# A nanobody against a DUF6416 domain

The target was the DUF6416 domain-containing protein from *Serinicoccus marinus*.

Target sequence: MNSQNVTVLVPSDRIAAFYAAFARWLEDGSEMAQEASSVSTSVWTDGDETLAAEVWSKFTVAARKVFDVMIDNPGKHYGSERLAELAGLETMYMLAGMVSWPKKHCERAGKEPLFRTHSLSTGGSNYWMEETTARVFREARDMA

Starting nanobody, numbered sequentially like the target: EVQLVESGGGLVQAGGSLRLSCVASGIILSIGENAWYRQPPGNERDWVATIYDDDTDYADSVKGRFTVSRDNAKNTLYLQMNSLEPEDTATYYCWDGDKNIWGQGTLVTVSS

In silico complex, binder last:
Amino acid sequence: MNSQNVTVLVPSDRIAAFYAAFARWLEDGSEMAQEASSVSTSVWTDGDETLAAEVWSKFTVAARKVFDVMIDNPGKHYGSERLAELAGLETMYMLAGMVSWPKKHCERAGKEPLFRTHSLSTGGSNYWMEETTARVFREARDMA
Amino acid sequence: EVQLVESGGGLVQAGGSLRLSCVASGIILSIGENAWYRQPPGNERDWVATIYDDDTDYADSVKGRFTVSRDNAKNTLYLQMNSLEPEDTATYYCWDGDKNIWGQGTLVTVSS
């Protein structure tokens, strides 16, 4: 409806943090109530590296090992057993647990999961990471 | 020095309930992702439930019957298991995702 000029005082050592938070607030829109009631997600694109780093920082060590395989091999499809083996997981049945919260972290950031999955006609699932997503998260991983 | 210690396992009849506890020392559970896994006899370790902050997620096989929770003051992770079935028989392991460490496990046996 209206816009207003607002002047705030920010501690000098918090200016960068303030602008980062404010930019996120503007990007999310002042629609926090709308976002809470209706969440739309977007794919990871170039320029998302800072957001990806924030999301990556919340992943567990085990989850990062799973995603390292896909980040380092963009576009390659992995079955559950092979992915678990390459990531050093004891069994493929642990995989769902290791990637459960990474998906939720992406969703909370307004993004699609960092990986894709597809159920096979013979049972099981394939996992892969799109090339752009892998590039974004490779940069995010290097920022850490 | 860092360890997770599970307790509360035992023998229970189908339809019964148990509450597992996992006490952490040398780490603070409240700042990370924690989970329960289980290993049925003769089978491989499988995911059960995960908690991060106040949000939880569950394997389909336990949804609606199991509840994971955390008491930050006691640095303890819990698993409330209700409506137990013989298929829930397993050694249950506590896991801390930040340090990627496991407890020793506690055995739950569900008899028919």
């Amino acid at each position: 409806m209206n816009s207003q000029n607002v002047t705030v005082l920010v501690p000098s050592d918090r200016i960068a943090a303030f602008y980062a938070a404010f930019a996120r607030w503007l990007e999310d829109g002042s629609e926090m109530a709308q976002e809470a009631s209706s969440v739309s997600t977007s794919v990871w694109t170039d320029g998302d590296e800072t957001l990806a780093a924030e999301v990556w920082s919340k992943f567990t060590v085990a989850a990062r090992k799973v995603f390292d395989v896909m980040i380092d091999n963009p576009g390659k499809h992995y079955g559950s057993e092979r992915l678990a083996e390459l990531a050093g997981l004891e069994t493929m049945y642990m995989l769902a647990g290791m990637v459960s919260w990474p998906k939720k972290h992406c969703e909370r950031a307004g993004k699609e999961p960092l990986f894709r999955t597809h159920s096979l006609s013979t049972g099981g699932s394939n996992y892969w990471m799109e090339e752009t997503t892998a590039r974004v998260f490779r940069e995010a991983r290097d920022m850490a | 020095e860092v360890q997770l210690v599970e307790s509360g396992g035992g023998l229970v009849q189908a339809g019964g309930s148990l509450r597992l506890s996992c006490v952490a020392s040398g780490i603070i559970l409240s700042i990370g992702e924690n989970a329960w896994y289980r290993q049925p006899p003769g089978n491989e370790r499988d995911w059960v439930a995960t908690i991060y902050d106040d949000d939880t997620d569950y394997a389909d096989s336990v949804k609606g019957r199991f509840t994971v929770s955390r008491d930050n003051a006691k640095n303890t992770l819990y698993l409330q298991m209700n409506s137990l079935e013989p298929e829930d028989t397993a050694t249950y392991y506590c896991w801390d995702g930040d340090k990627n460490i496991w407890g020793q496990g506690t055995l739950v046996t569900v008899s028919s």

All the structures and binding effects we will look at came from computer prediction, not from laboratory measurement.

## CDR3 and the target's Thr60 loop

We began with G97R/N100V in the nanobody's CDR3. Gly97 had brushed the target's Thr60 and Val61, and Asn100 had grazed its Ala62. This design was predicted to bind much less strongly than the starting nanobody, which we kept. It had no reliable placement on the target. Arginine may need room that glycine did not, but either substitution could have been responsible.

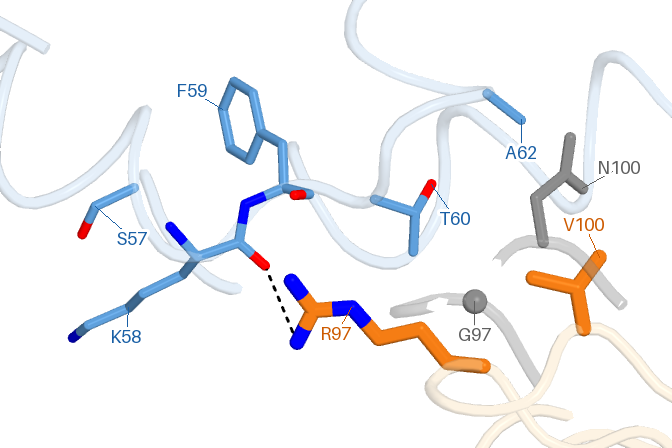
G97R/N100V near the target's Phe59, Thr60 and Ala62, with old side chains gray, new ones orange and target residues blue. These views use one predicted model apiece and draw its polar contacts as dashes; the discussion ignores those that don't recur across predictions.

## CDR2 and neighboring CDR1

Next came Y52Q/D57E in CDR2. The nanobody's Tyr52 had rested against the target's Trp101 and His105, while Asp57 hydrogen-bonded to the target's Ser100 and lay against its Lys104. For predicted binding, the pair was severely detrimental, so the starting design stayed. Again the docking was uncertain. Glutamine lacks a ring to lay against aromatic neighbors, and the longer glutamate may have overshot the serine.

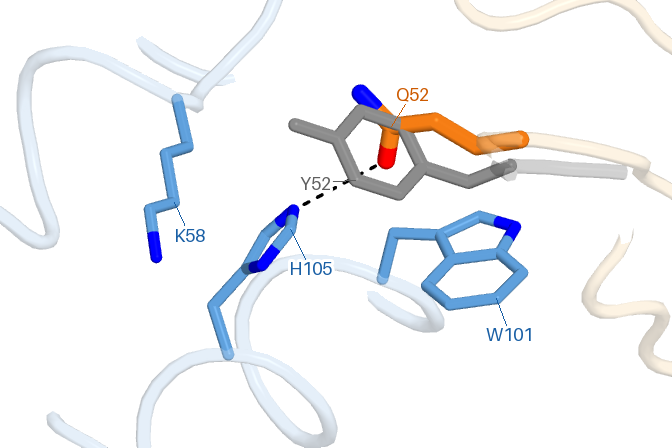
Y52Q beside the target's Lys58, Trp101 and His105.

I28T/D57L changed Ile28 in CDR1, which made no lasting contact, and that same Asp57 beside the target's Ser100 and Lys104. Computed target engagement improved greatly, making this the best design so far. Thr28 stayed out of contact, while Leu57 gave up the hydrogen bond and the lysine to nestle against the target's Ser100 and Trp101. Covering the tryptophan with a nonpolar side chain may have been worth more than an exposed hydrogen bond, although Thr28 could have contributed indirectly.

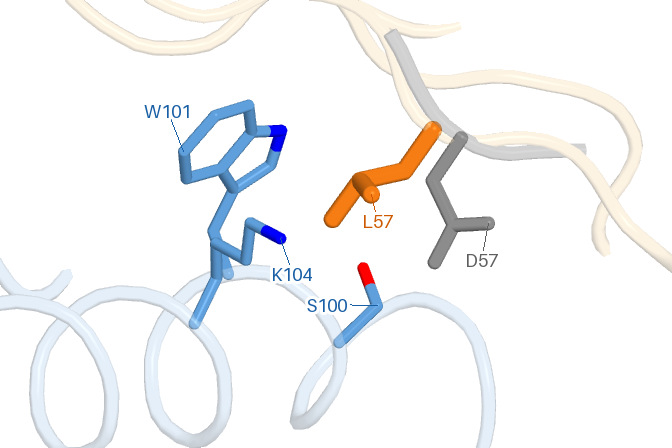
D57L with the target's Ser100, Trp101 and Lys104.

I31L/D53G altered a CDR1 residue and a CDR2 residue, neither in consistent touch with the target. The modelled grip was looser than that of the best design so far, and we dropped both substitutions. The new residues made no lasting contact either, so the contacts did not explain the loss.

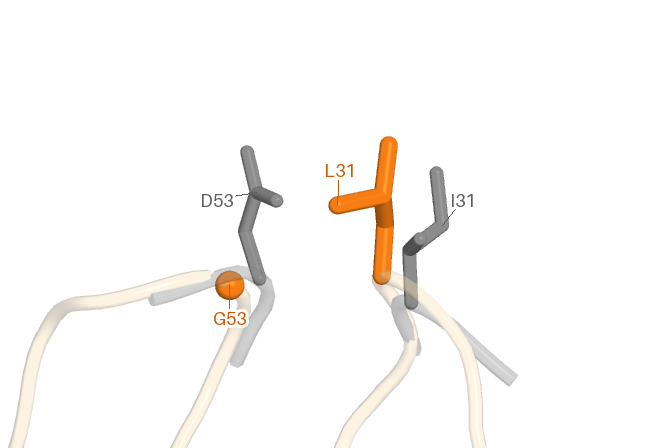
I31L/D53G, with no target residue close enough to be drawn.

## Nanobody positions 52 and 97

Y52N/G97Y replaced the tyrosine facing the target's Trp101 and His105, along with the glycine skimming its Thr60 and Val61. Against the best design so far, this one was predicted to bind far more weakly and was set aside. No trustworthy arrangement emerged. Plausibly, we had removed a ring where one was useful and added one where space was short.

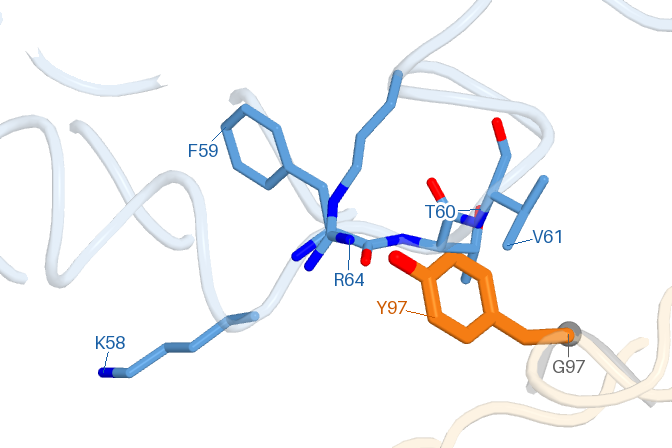
G97Y, with the variant laid onto the earlier design's pose, near the target's Lys58, Thr60, Val61 and Arg64.

Y52F/G97R revisited those positions, opposite the same target residues. In the model it bound much less strongly, so the best design so far stood. The complex was again uncertain, even though phenylalanine preserved the ring. The missing hydroxyl might have mattered, but G97R had also appeared in our first design and could have accounted for the loss.

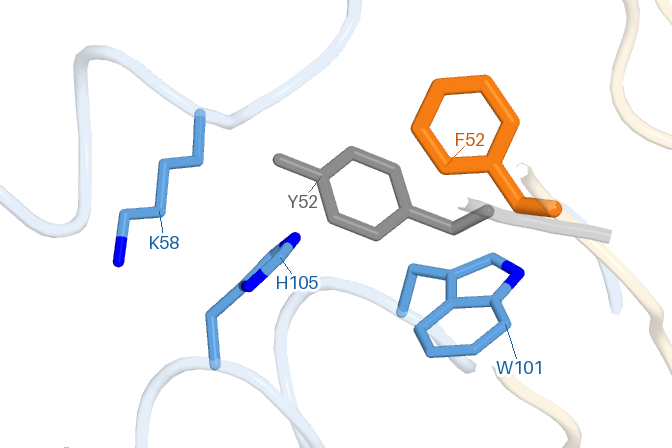
Y52F next to the target's Lys58, Trp101 and His105.

## Around the target's Trp101

T50S/D55E made conservative changes in CDR2. Both original residues had leaned on the target's Trp101, and Asp55 also formed a salt bridge with its Arg108. The pair was predicted to be beneficial, and it joined Thr28 and Leu57 in the best design so far. Glu55 kept the aspartate's contacts, while Ser50 lightly touched the target's Gly97, Ser100 and Trp101. Losing a methyl group may have eased the fit against the helix, or glutamate may have reached the arginine more comfortably.

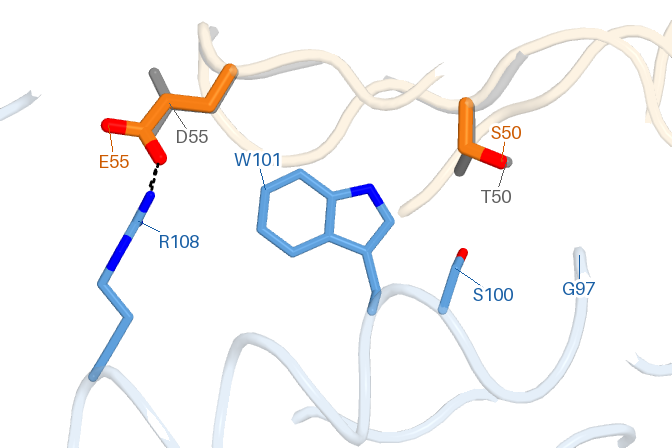
T50S/D55E among the target's Gly97, Ser100, Trp101 and Arg108.

With I51Y/N100F, aromatic rings replaced CDR2's Ile51, which had just reached the target's Trp101, and CDR3's Asn100, at the edge of its Ala62. Predicted engagement fell sharply relative to the best design so far, and neither substitution was kept. The model found no convincing way to seat this nanobody. The added bulk may have crowded the interface or, at position 51, disturbed the nanobody's own core.

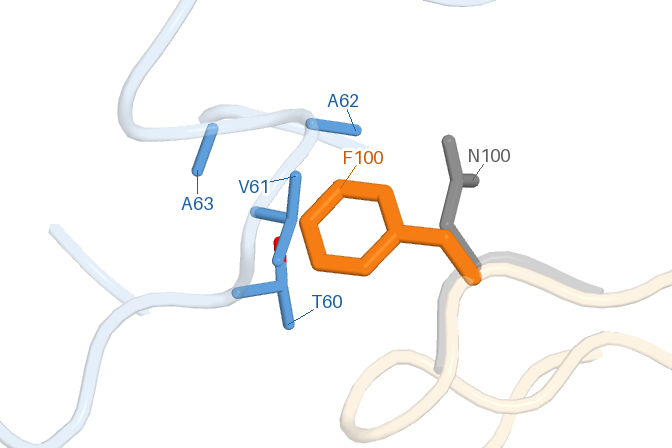
N100F, with the variant laid onto the earlier design's pose, near the target's Thr60, Val61, Ala62 and Ala63.

E55D/L57D restored the starting aspartates. Glu55 had been touching the target's Trp101 and pairing with Arg108, and Leu57 had covered its Ser100 and Trp101. The computed hold was looser than before, so we stayed with the best design so far. Asp55 preserved the glutamate's contacts, whereas Asp57 left the tryptophan and returned to the target's Ser100 and Lys104. That shift suggested leucine was the more important loss, despite the recovered hydrogen bond.

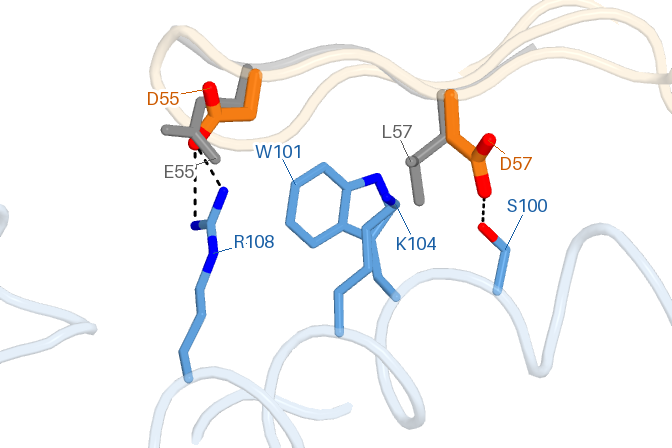
E55D/L57D facing the target's Ser100, Trp101, Lys104 and Arg108.

E33L/Y52N changed CDR1's Glu33, which had sat against the target's Thr60 and Trp101, and Tyr52, the partner of its Trp101 and His105. Compared with the best design so far, predicted binding was far weaker, and we discarded the pair. No dependable complex was obtained. Disturbing the tryptophan's neighbors together may have been too much, though we could not assign the loss to either one.

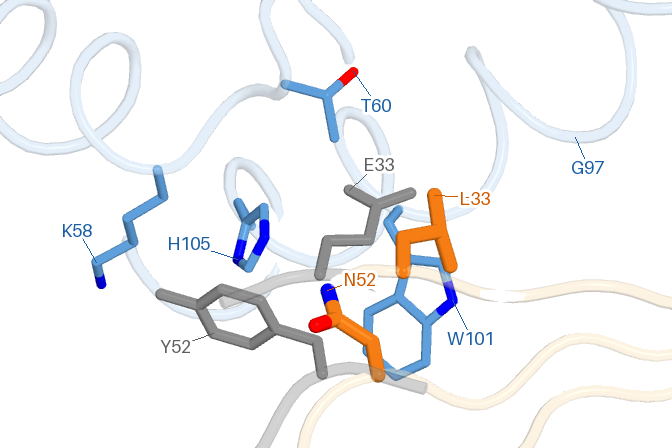
E33L/Y52N near the target's Thr60, Trp101 and His105.

## Where CDR2 and CDR3 meet the target

L57S/G97S put serine in place of the leucine on the target's Ser100 and Trp101 and the glycine near its Thr60 and Val61. This design was expected to bind much less strongly than the best design so far, which we retained. Its position on the target was unresolved. Serine offers little nonpolar surface at 57, and at 97 even a small side chain might crowd the site or restrict the backbone.

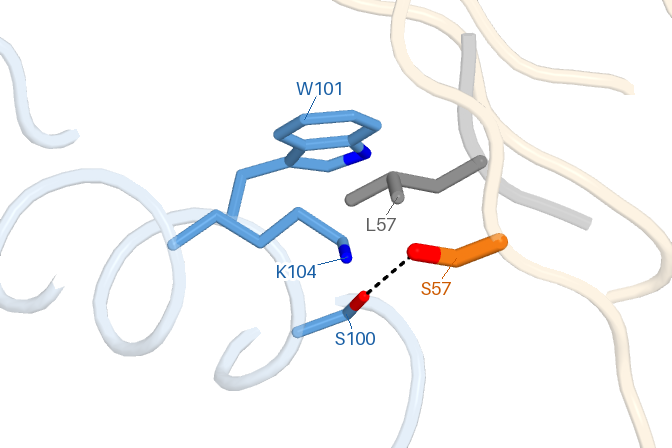
L57S opposite the target's Ser100, Trp101 and Lys104.

In L57I/W95K, we changed Leu57, still against the target's Ser100 and Trp101, and CDR3's Trp95, which had pressed against its Thr60 and Met98. The modelled effect was strongly detrimental, and the best design so far remained. Ile57 kept the leucine's contacts, but Lys95 only grazed the target's Ala62 and Met98. The nanobody's Gly97 gained a backbone-to-backbone hydrogen bond with the target's Val61, and its Asn100 settled against that valine too. Those gains apparently could not make up for trading a broad ring for a charged chain beside methionine.

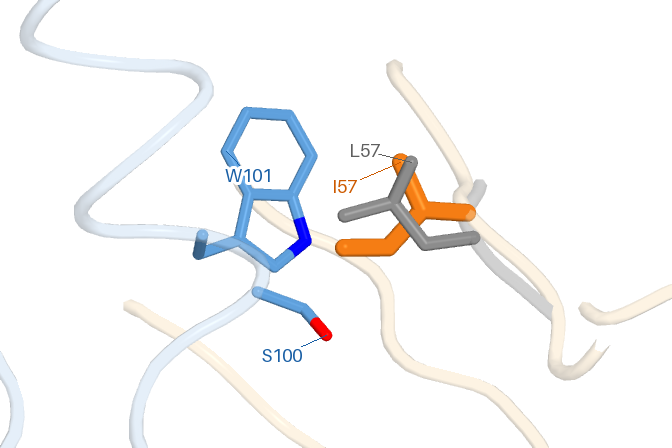
L57I alongside the target's Ser100 and Trp101.

Y52W/G97P brought a larger ring to the position contacting the target's Trp101 and His105, and a rigid residue to the one brushing its Thr60 and Val61. The predicted grip was far looser than that of the best design so far, so neither was adopted. The model could not place the design with any certainty. Tryptophan may have been too large, or proline may have forbidden a backbone shape that glycine allowed.

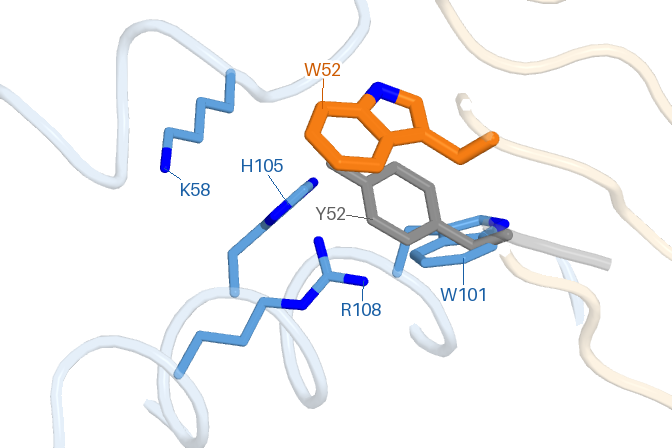
Y52W near the target's Lys58, Trp101, His105 and Arg108.

## CDR2 along the target's helix

S50T/L57F enlarged Ser50, in light contact with the target's Gly97, Ser100 and Trp101, and Leu57, lying over its Ser100 and Trp101. Computed engagement was greatly reduced, leaving the best design so far unchanged. No credible docking resulted. Thr50 had worked alongside Leu57 earlier, so phenylalanine was the likelier culprit, perhaps too bulky for this spot.

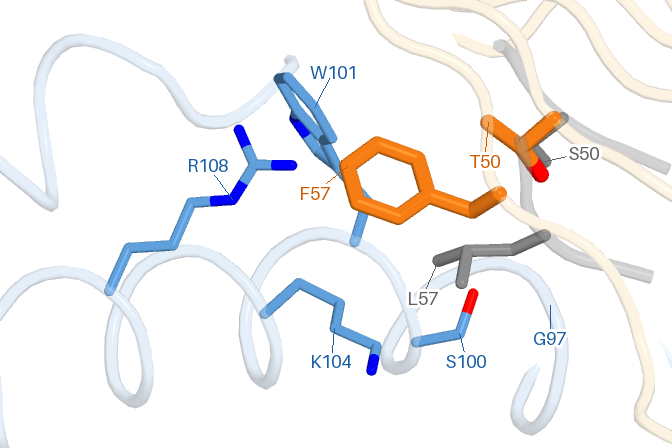
S50T/L57F with the target's Gly97, Ser100, Trp101 and Lys104.

E55D/T56V shortened the glutamate that touched the target's Trp101 and paired with Arg108, and replaced Thr56, which only skimmed that tryptophan. This design was predicted to bind more tightly than the best design so far, and we kept it. Asp55 maintained the glutamate's contacts, Val56 still touched lightly, and the nanobody's Ser50 gained a hydrogen bond with the target's Trp101 involving the backbone. Valine may have subtly repositioned the strand, though its effect was not isolated. This result also supported our reading that L57D had caused the loss with E55D/L57D.

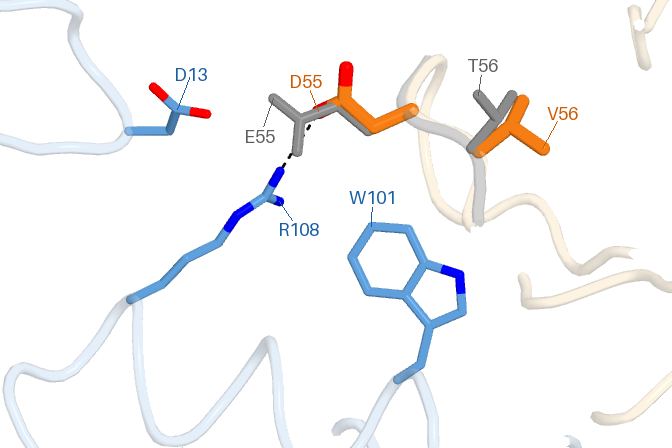
E55D/T56V with the target's Asp13, Trp101 and Arg108.

## What the target wants from a binder

That last design was the best overall. It carried I28T/T50S/T56V/D57L, had a confidently modelled interface, and was predicted to bind far better than the start.

Final nanobody: EVQLVESGGGLVQAGGSLRLSCVASGITLSIGENAWYRQPPGNERDWVASIYDDDVLYADSVKGRFTVSRDNAKNTLYLQMNSLEPEDTATYYCWDGDKNIWGQGTLVTVSS

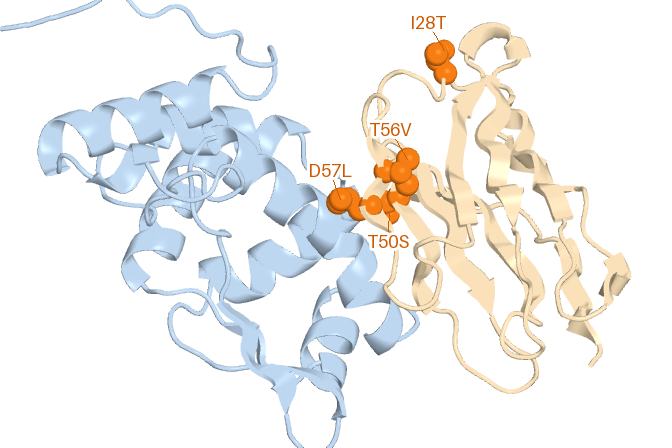
The whole final complex, with the target pale blue, the nanobody pale orange and side chains that differ from the start as orange spheres.

The predictions favored surrounding the target's Trp101 with the nanobody's Glu33, a small serine at 50, tyrosine at 52 and leucine at 57. Position 55 suited either acid, both of which paired with the target's Arg108, and valine at 56 accompanied a gain. In CDR3, the favored designs kept Trp95 against the target's Thr60 and Met98.

The framework supplied the rest, though we never varied it. The nanobody's Tyr37, Trp47 and Trp102 offered aromatic surface to the target's helix from Met94 to Ser100. Its Glu44 and Asp46 lay against the target's Tyr93, while its Arg45 formed a salt bridge with the target's Glu90 and a backbone hydrogen bond with Thr91.

The predictions argued against replacing the nanobody's Tyr52 or Gly97, putting lysine at 95, adding bulk at 51 and 100, or using a polar residue or phenylalanine at 57. Because substitutions always came in pairs, each warning remains an inference. Overall, the predictions favored keeping the aromatic contacts and the salt bridges while fitting modest side chains closely around the target's Trp101.